# Nanobody changes against a Paraburkholderia immunity protein

The target is immunity protein 26 of a Paraburkholderia polymorphic toxin system, possibly just one domain of it. The site is mostly helical, with nonpolar side chains among charged and polar ones. Every structure and binding effect described here is a computational prediction rather than a measurement.

Target: MPIVLARSNTFKWKFKLREIAESGEVVESAITLIVRRVDEPEFQELIKESQADLLKKVIVGWPSGEVLGSDGPIEYSPENFDALIADPHRVRQLSQEYVRANVALPEKN

Starting nanobody: QVQLQESGGGLVQAGGSLRLSCAASGSISGINMMTWYRQAPGKQREWVATMFPRWDDVYASSVEGRFTLSRDNAKNTVYLQMNSLKPEDTAVYYCNLARRGTRYWGQGTQVTVSS

Modelled complex:
């Protein structure tokens, strides 16, 4: 049996987003991102940043096929990341979900 | 070294309200994160709500719309207003201050909601 190595410094996180479609209807979608694990000192500094700056520092990518555009999957790239965080409403939702995950994690001794 | 003291817990009927206080022994500022957690008997401690330095407050889905955070900077105190209380809100409530790379905890205050 192979030995399972220790944790990586990144992990996948699935978020729910609410967005307004061209029709004017509110739609819910899910997005999976690859995010960094941060220790407590870094976390306390990140929450002093703007929400957009926090996301720039913690989002490192997304898995192939997990982010969809109107013409199919959008691959991770700096250009596509900039498009993701251009919407202030999306930035607010993503940043709040990231922090909620960090504060909701089980306490350790 | 910061010490935190929770107060305001007690026994209340379902549908009622309580206001919890978390008083800090040192200065708290808008650059510190304050968090409420709760722990029911036999369960893991769960996150309730967080007050941030610059962002909107964030709430667990189970309490959103019923609980509200506020603060009094002159008294170095954060409040948790709990409305429309339910028996499942019964727990020991702890406040937590994030400061200088670490976390400080209060002793907790018991909230009991009778049906």

Numbering is sequential along each chain, not an antibody scheme. Target residues are marked as such, and all others belong to the nanobody. Each design modifies the best design so far and is compared with it.

## p.Ile31Glu/p.Met33Phe/p.Trp55Thr/p.Tyr59Arg

In CDR1, Ile31 has no stable contact, while Met33 rests against target Phe43, Ile47 and Val103. In CDR2, Tyr59 grazes target Arg100, and Trp55 meets target Ile47, Gln51, Leu54 and Val99 and hydrogen-bonds to its Glu49 backbone. The calculation strongly disfavors the set and finds no reliable binding mode. Losing the broad indole is a plausible cause, though not an isolated one.

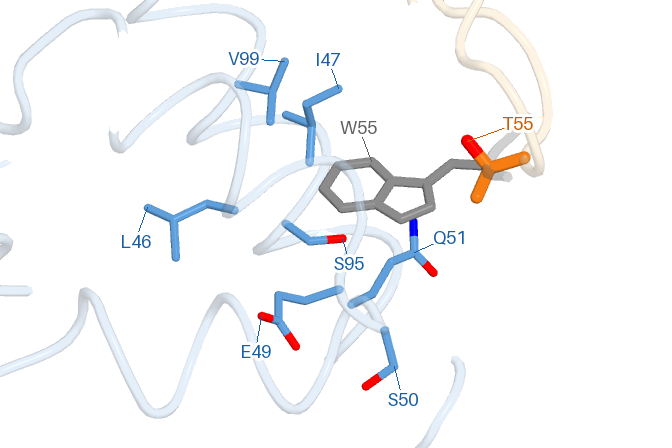
p.Trp55Thr laid onto the earlier pose near target Ile47, Glu49, Gln51 and Val99, with the old side chain gray, the new one orange and target residues blue. These views use one predicted model apiece and draw its polar contacts as dashes; the description keeps to bonds found in a majority of the models.

## p.Gly101Ser

Gly101 in CDR3 hydrogen-bonds through its backbone to target Gln44. Serine is disfavored by the calculation. It only brushes target Glu40 and Pro41, and the Gln44 bonds from Arg99 and Thr102 disappear too. The loop probably needs a backbone shape that glycine adopts most easily.

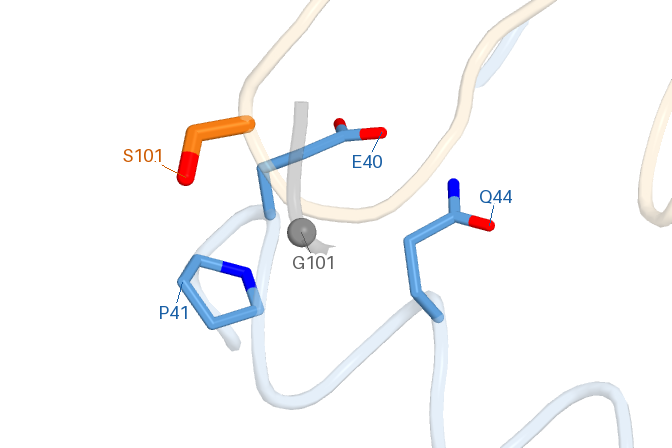
p.Gly101Ser with target Glu40, Pro41 and Gln44.

## p.Ile31Leu/p.Phe52Leu/p.Asp56Tyr/p.Arg99Gly

Ile31 is free of the target, Phe52 lies against target Ile47 and Val99, Asp56 skims target Gln96, and the Arg99 backbone bonds to target Gln44. This combination is disfavored. Leu52 and Gly99 keep the old contacts and Tyr56 reaches target Arg92 and Gln96, but framework Tyr37 and Trp105 lose theirs. A shifted pose may outweigh the local gain.

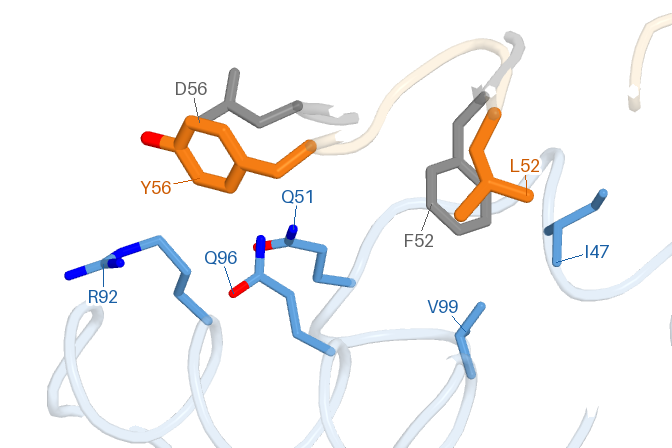
p.Phe52Leu/p.Asp56Tyr with target Ile47, Arg92, Gln96 and Val99.

## p.Arg103Ile

Arg103 in CDR3 lies along target Glu40 and forms a salt bridge with it. The calculation disfavors isoleucine. It still touches Glu40 but cannot pair with the charge, and the hydrogen bonds from Tyr37 and Thr102 vanish. The salt bridge likely steadies this end of the interface.

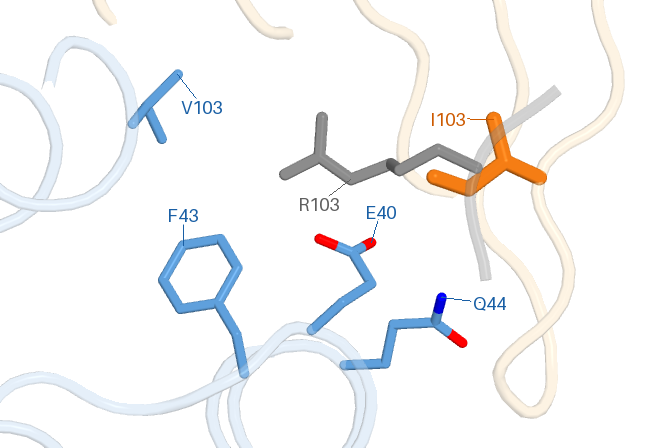
p.Arg103Ile with target Glu40, Phe43 and Gln44.

## p.Tyr59Trp/p.Arg100Phe/p.Thr102Arg/p.Arg103Gln

Tyr59 is peripheral, the Arg100 and Thr102 backbones bond to target Gln44, and Arg103 pairs with target Glu40. Together the changes are heavily disfavored, and the complex cannot be modelled with confidence. Removing the salt bridge while remodelling its loop may be too much.

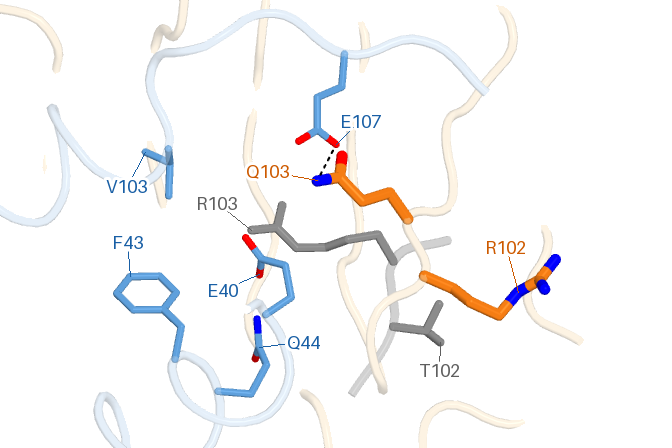
p.Thr102Arg/p.Arg103Gln with target Glu40, Phe43 and Gln44.

## p.Phe52Ala/p.Pro53Ile/p.Ala98Tyr/p.Arg99Lys

Phe52 and Pro53 cover target Ile47, while Ala98 and the Arg99 backbone meet target Gln44. The design is disfavored by the calculation. Tyr98 touches target Glu40 and Gln44, and Asn32 gains contacts, but positions 52, 53 and 99 disengage. Gly101 and Thr102 also lose their Gln44 bonds, perhaps because tyrosine crowds the loop.

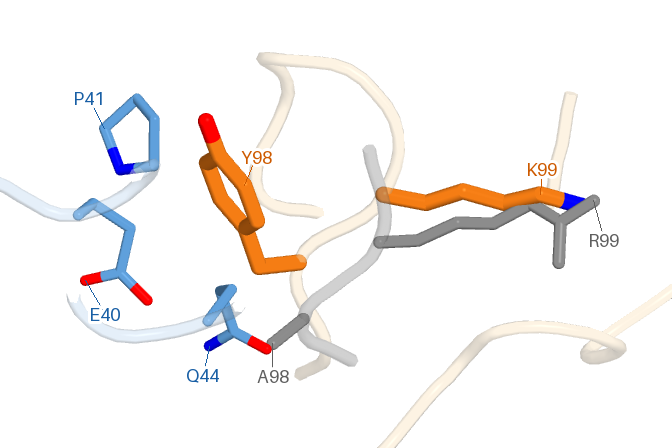
p.Ala98Tyr/p.Arg99Lys with target Glu40, Pro41 and Gln44.

## p.Thr102Ser

Thr102 binds target Gln44 through its backbone. The calculation is indifferent to serine, and threonine stays. The hydrogen bond survives, so the methyl group apparently matters little.

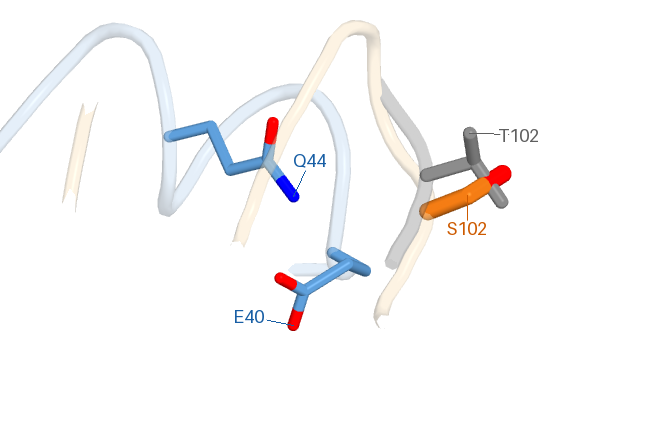
p.Thr102Ser with target Glu40 and Gln44.

## p.Val58Glu

Val58 in CDR2 rests against target Gln96. Glutamate comes out about level and is not kept. It adds a hydrogen bond to Gln96 and a salt bridge to target Arg100, but the cost of stripping water from these polar groups may cancel the benefit.

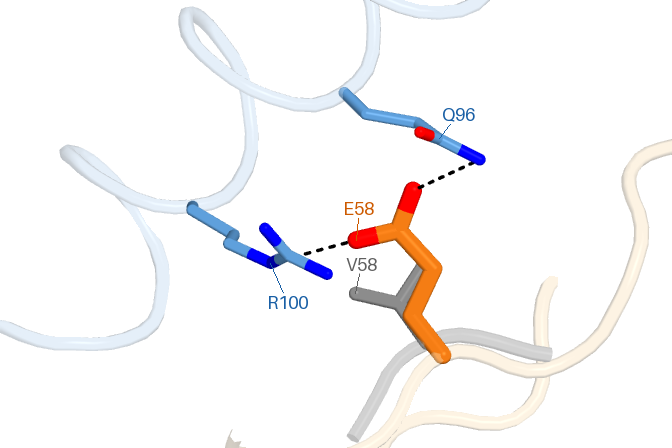
p.Val58Glu with target Gln96 and Arg100.

## p.Ile31Leu/p.Asp56Tyr/p.Arg100Leu/p.Arg103Lys

Ile31 and Asp56 make little or no contact, whereas the Arg100 backbone holds target Gln44 and Arg103 holds target Glu40. The calculation strongly disfavors this design, leaving its placement uncertain. Lysine preserves the charge but has less reach than arginine, which may contribute.

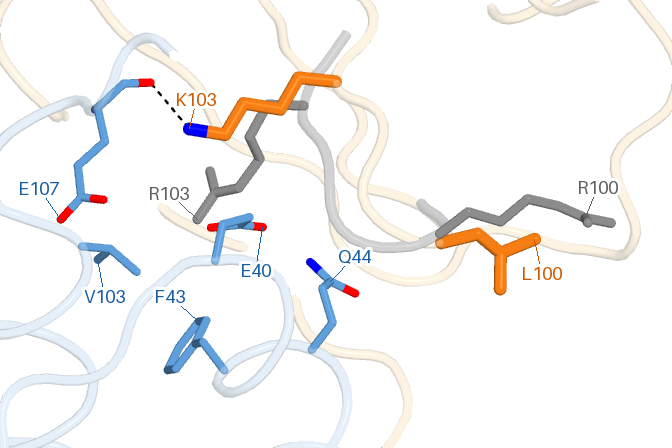
p.Arg100Leu/p.Arg103Lys with target Glu40, Phe43 and Gln44.

## p.Val58Leu

The short Val58 side chain contacts target Gln96. Leucine is favored by the calculation and is carried forward. It extends to target Arg100, and Arg54 gains contact with target Glu49, although Trp105 leaves target Glu107. Leucine probably covers the aliphatic stems of Gln96 and Arg100 without the desolvation cost of glutamate.

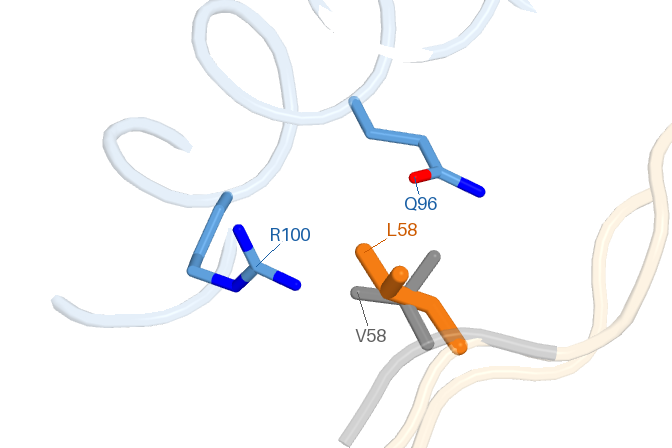
p.Val58Leu with target Gln96 and Arg100.

## p.Phe52Pro/p.Pro53Leu/p.Arg54Leu/p.Arg99Tyr

Phe52 and Pro53 sit over target Ile47, Arg54 touches target Lys48 and Glu49, and the Arg99 backbone bonds to target Gln44. The result is essentially unchanged, so the set is dropped. Positions 52 and 53 lose contact, while Leu54 keeps Lys48 and Tyr99 keeps Gln44. New contacts elsewhere, including Leu58 with target Val99, may compensate.

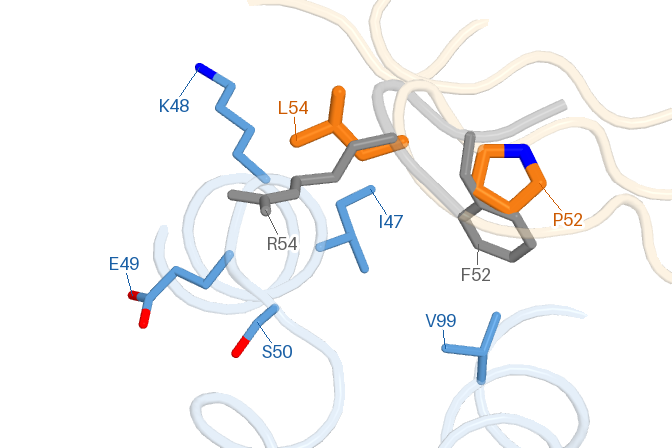
p.Phe52Pro/p.Arg54Leu with target Ile47, Lys48, Glu49 and Val99.

## p.Thr50Ser/p.Phe52Pro/p.Arg54Tyr/p.Gly101Leu

Thr50 grazes target Val103, Phe52 and Arg54 span target Ile47 to Glu49, and Gly101 bonds to target Gln44. These changes are sharply disfavored. Pro52 disengages, Trp55 leaves Ile47, and Leu101 trades the hydrogen bond for contact with target Pro41. Since Pro52 was tolerated in the previous design and serine at 101 was not, Leu101 is the likelier suspect.

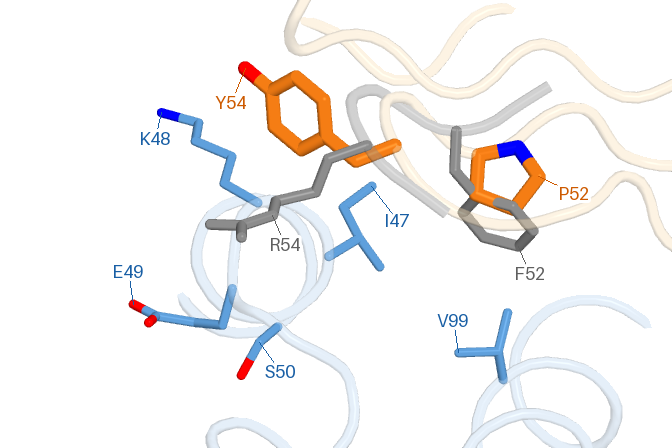
p.Phe52Pro/p.Arg54Tyr with target Ile47, Lys48, Glu49 and Val99.

## p.Arg100Pro

The nanobody's Arg100 uses its backbone to bond to target Gln44. Proline is disfavored by the calculation. It touches Gln44 without that bond, and Arg99 and Gly101 lose theirs as well. Its ring removes the amide hydrogen and restricts the backbone, which probably distorts the loop.

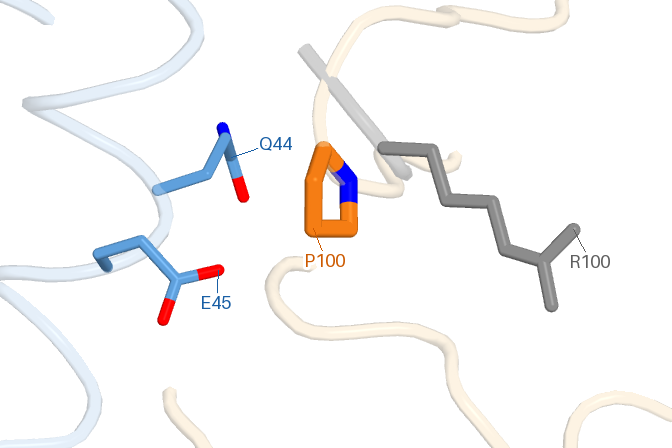
p.Arg100Pro with target Gln44 and Glu45.

## p.Met33Leu/p.Phe52Leu/p.Ala98Gly/p.Arg100Gly

Met33 contacts target Phe43, Ile47 and Val103, Phe52 contacts target Ile47 and Val99, and Ala98 and Arg100 meet target Gln44. The calculation favors this set, making it the best design so far. Leu33 lies against Gln44 and Ile47, Leu52 retains both partners, Gly98 nearly withdraws, and Gly100 keeps the backbone bond. Pro53 gains target Lys48 and Leu58 gains Val99, while Trp55 leaves Ile47. Smaller side chains may allow a closer fit, but no single change can take the credit.

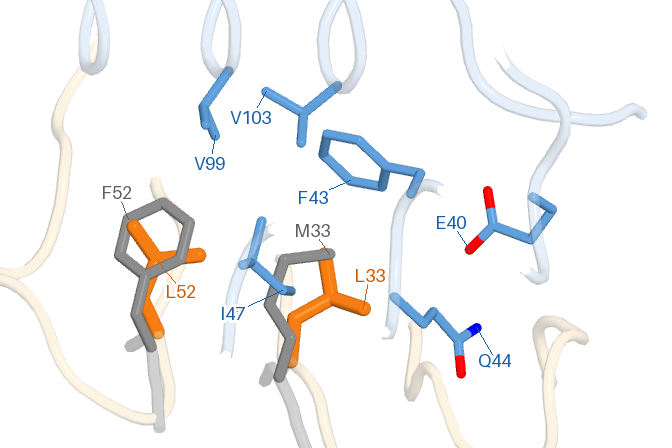
p.Met33Leu/p.Phe52Leu with target Phe43, Gln44, Ile47, Val99 and Val103.

## p.Leu33Glu/p.Leu58Tyr/p.Gly100Ile/p.Arg103Lys

Leu33 touches target Gln44 and Ile47, Leu58 touches target Gln96 and Val99, Gly100 bonds to Gln44, and Arg103 pairs with target Glu40. The design is disfavored by a wide margin. Tyr58 adds contact with target Arg100, but Ile100 loses the backbone bond, Lys103 disengages, and Glu33 sits near Glu40. Charge repulsion probably compounds the lost salt bridge.

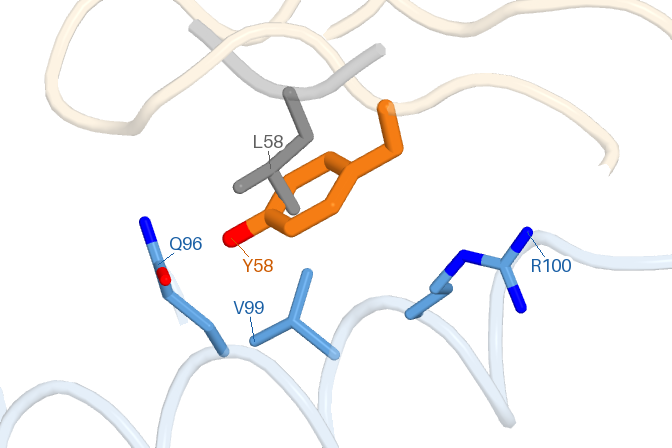
p.Leu58Tyr with target Gln96, Val99 and Arg100.

## p.Trp55Thr/p.Leu58Pro/p.Tyr59Arg/p.Arg103Lys

Trp55 bonds to the target's Glu49 backbone amid its Gln51, Leu54, Ser95 and Val99. Leu58 covers target Gln96 and Val99, Tyr59 is marginal, and Arg103 holds target Glu40. The calculation strongly disfavors the changes and offers no trustworthy complex. They likely weaken both ends of the interface at once.

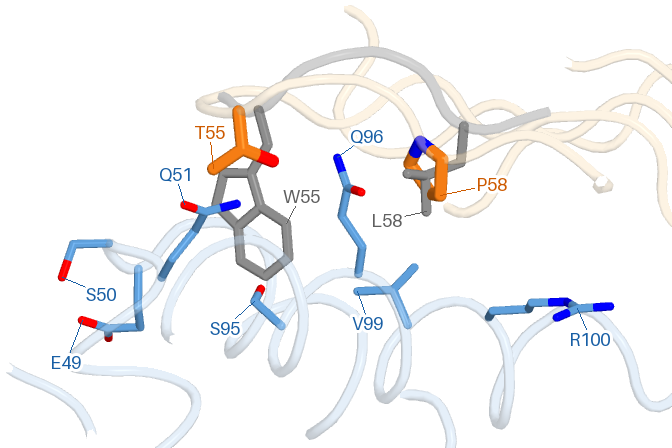
p.Trp55Thr/p.Leu58Pro with target Glu49, Gln51, Ser95, Gln96 and Val99.

## p.Ser29Thr/p.Leu33Met/p.Arg54Lys/p.Gly100Asp

Ser29 has no lasting contact, Leu33 meets target Gln44 and Ile47, Arg54 bonds to the target's Lys48 backbone, and Gly100 bonds to Gln44. The set is neither favored nor disfavored and is not adopted. Met33 touches target Phe43 and Ile47, while Lys54 and Asp100 preserve the hydrogen bonds, which probably explains the tolerance.

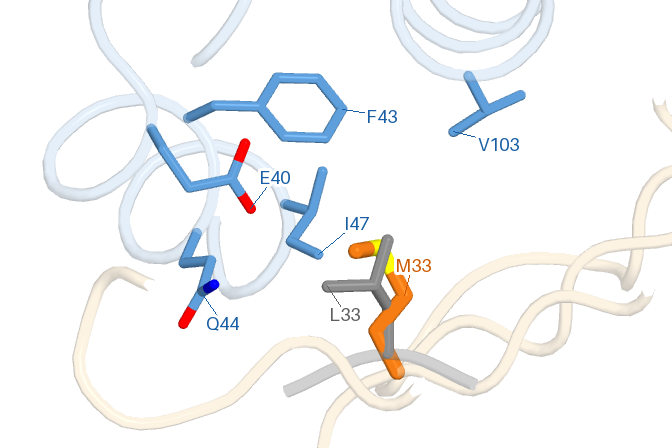
p.Leu33Met with target Phe43, Gln44 and Ile47.

## p.Leu52Ile/p.Leu58Ile/p.Arg99Gly/p.Arg103Gly

Leu52 and Leu58 flank target Val99, the Arg99 backbone bonds to target Gln44, and Arg103 pairs with target Glu40. This design is heavily disfavored by the calculation. Ile58 gains target Arg100, but Ile52 loses target Ile47, positions 99 and 100 lose their Gln44 bonds, and the salt bridge is gone. A glycine-rich CDR3 without its charged anchor may be too floppy.

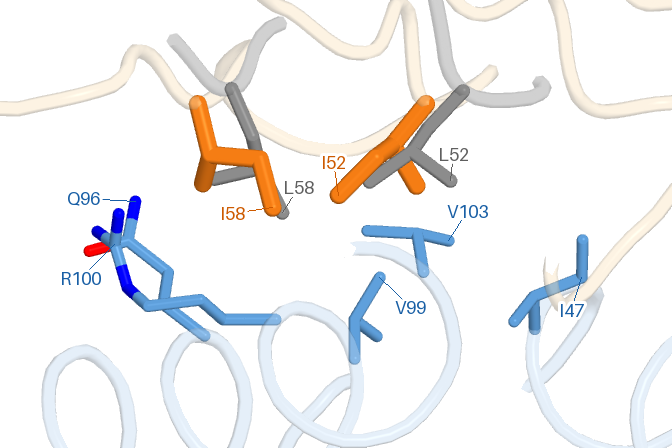
p.Leu52Ile/p.Leu58Ile with target Ile47, Gln96, Val99 and Arg100.

## The resulting design

The best design overall carries p.Met33Leu/p.Phe52Leu/p.Val58Leu/p.Ala98Gly/p.Arg100Gly. The calculation strongly favors it over the starting nanobody and models its interface confidently.

Final nanobody: QVQLQESGGGLVQAGGSLRLSCAASGSISGINLMTWYRQAPGKQREWVATMLPRWDDLYASSVEGRFTLSRDNAKNTVYLQMNSLKPEDTAVYYCNLGRGGTRYWGQGTQVTVSS

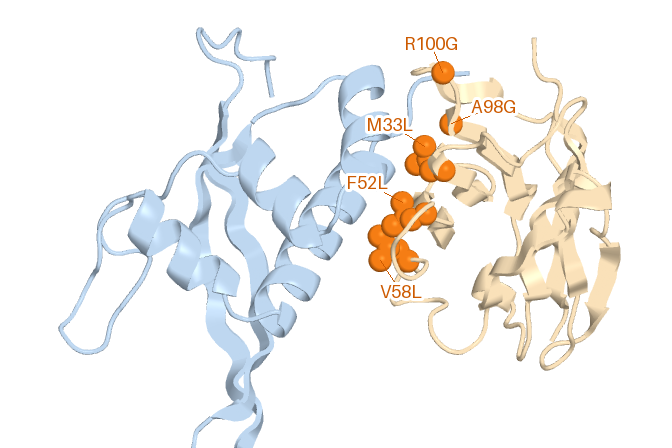
The final complex, with the target pale blue, the nanobody pale orange and side chains that differ from the start as orange spheres.

## What this target wants from a binder

The predictions favor a CDR3 whose backbone, from positions 99 to 102, hydrogen-bonds to target Gln44. Glycine suits 101, serine or threonine suits 102, and 100 can be glycine, arginine or aspartate. Arg103 should pair with target Glu40, since every design replacing it is disfavored, including those with lysine.

Over target Ile47 and Val99, they favor moderate nonpolar side chains, with leucine or methionine at 33 and leucine or phenylalanine at 52. Leucine at 58 does better than valine or glutamate beside target Gln96 and Arg100. Arg54 and Trp55 bond to the target's Lys48 and Glu49 backbone, and Trp55 looks worth keeping, although it is never changed alone. Framework Tyr37 and Trp47 complete the interface around target Val103.

The predictions argue against proline at 100 and a side chain at 101. Less certainly, they also argue against bulky hydrophobic residues at 100 and an acidic residue at 33, near target Glu40. Extra contacts alone do not ensure better predicted binding, especially when they come at the expense of the hold on target Gln44 or Glu40.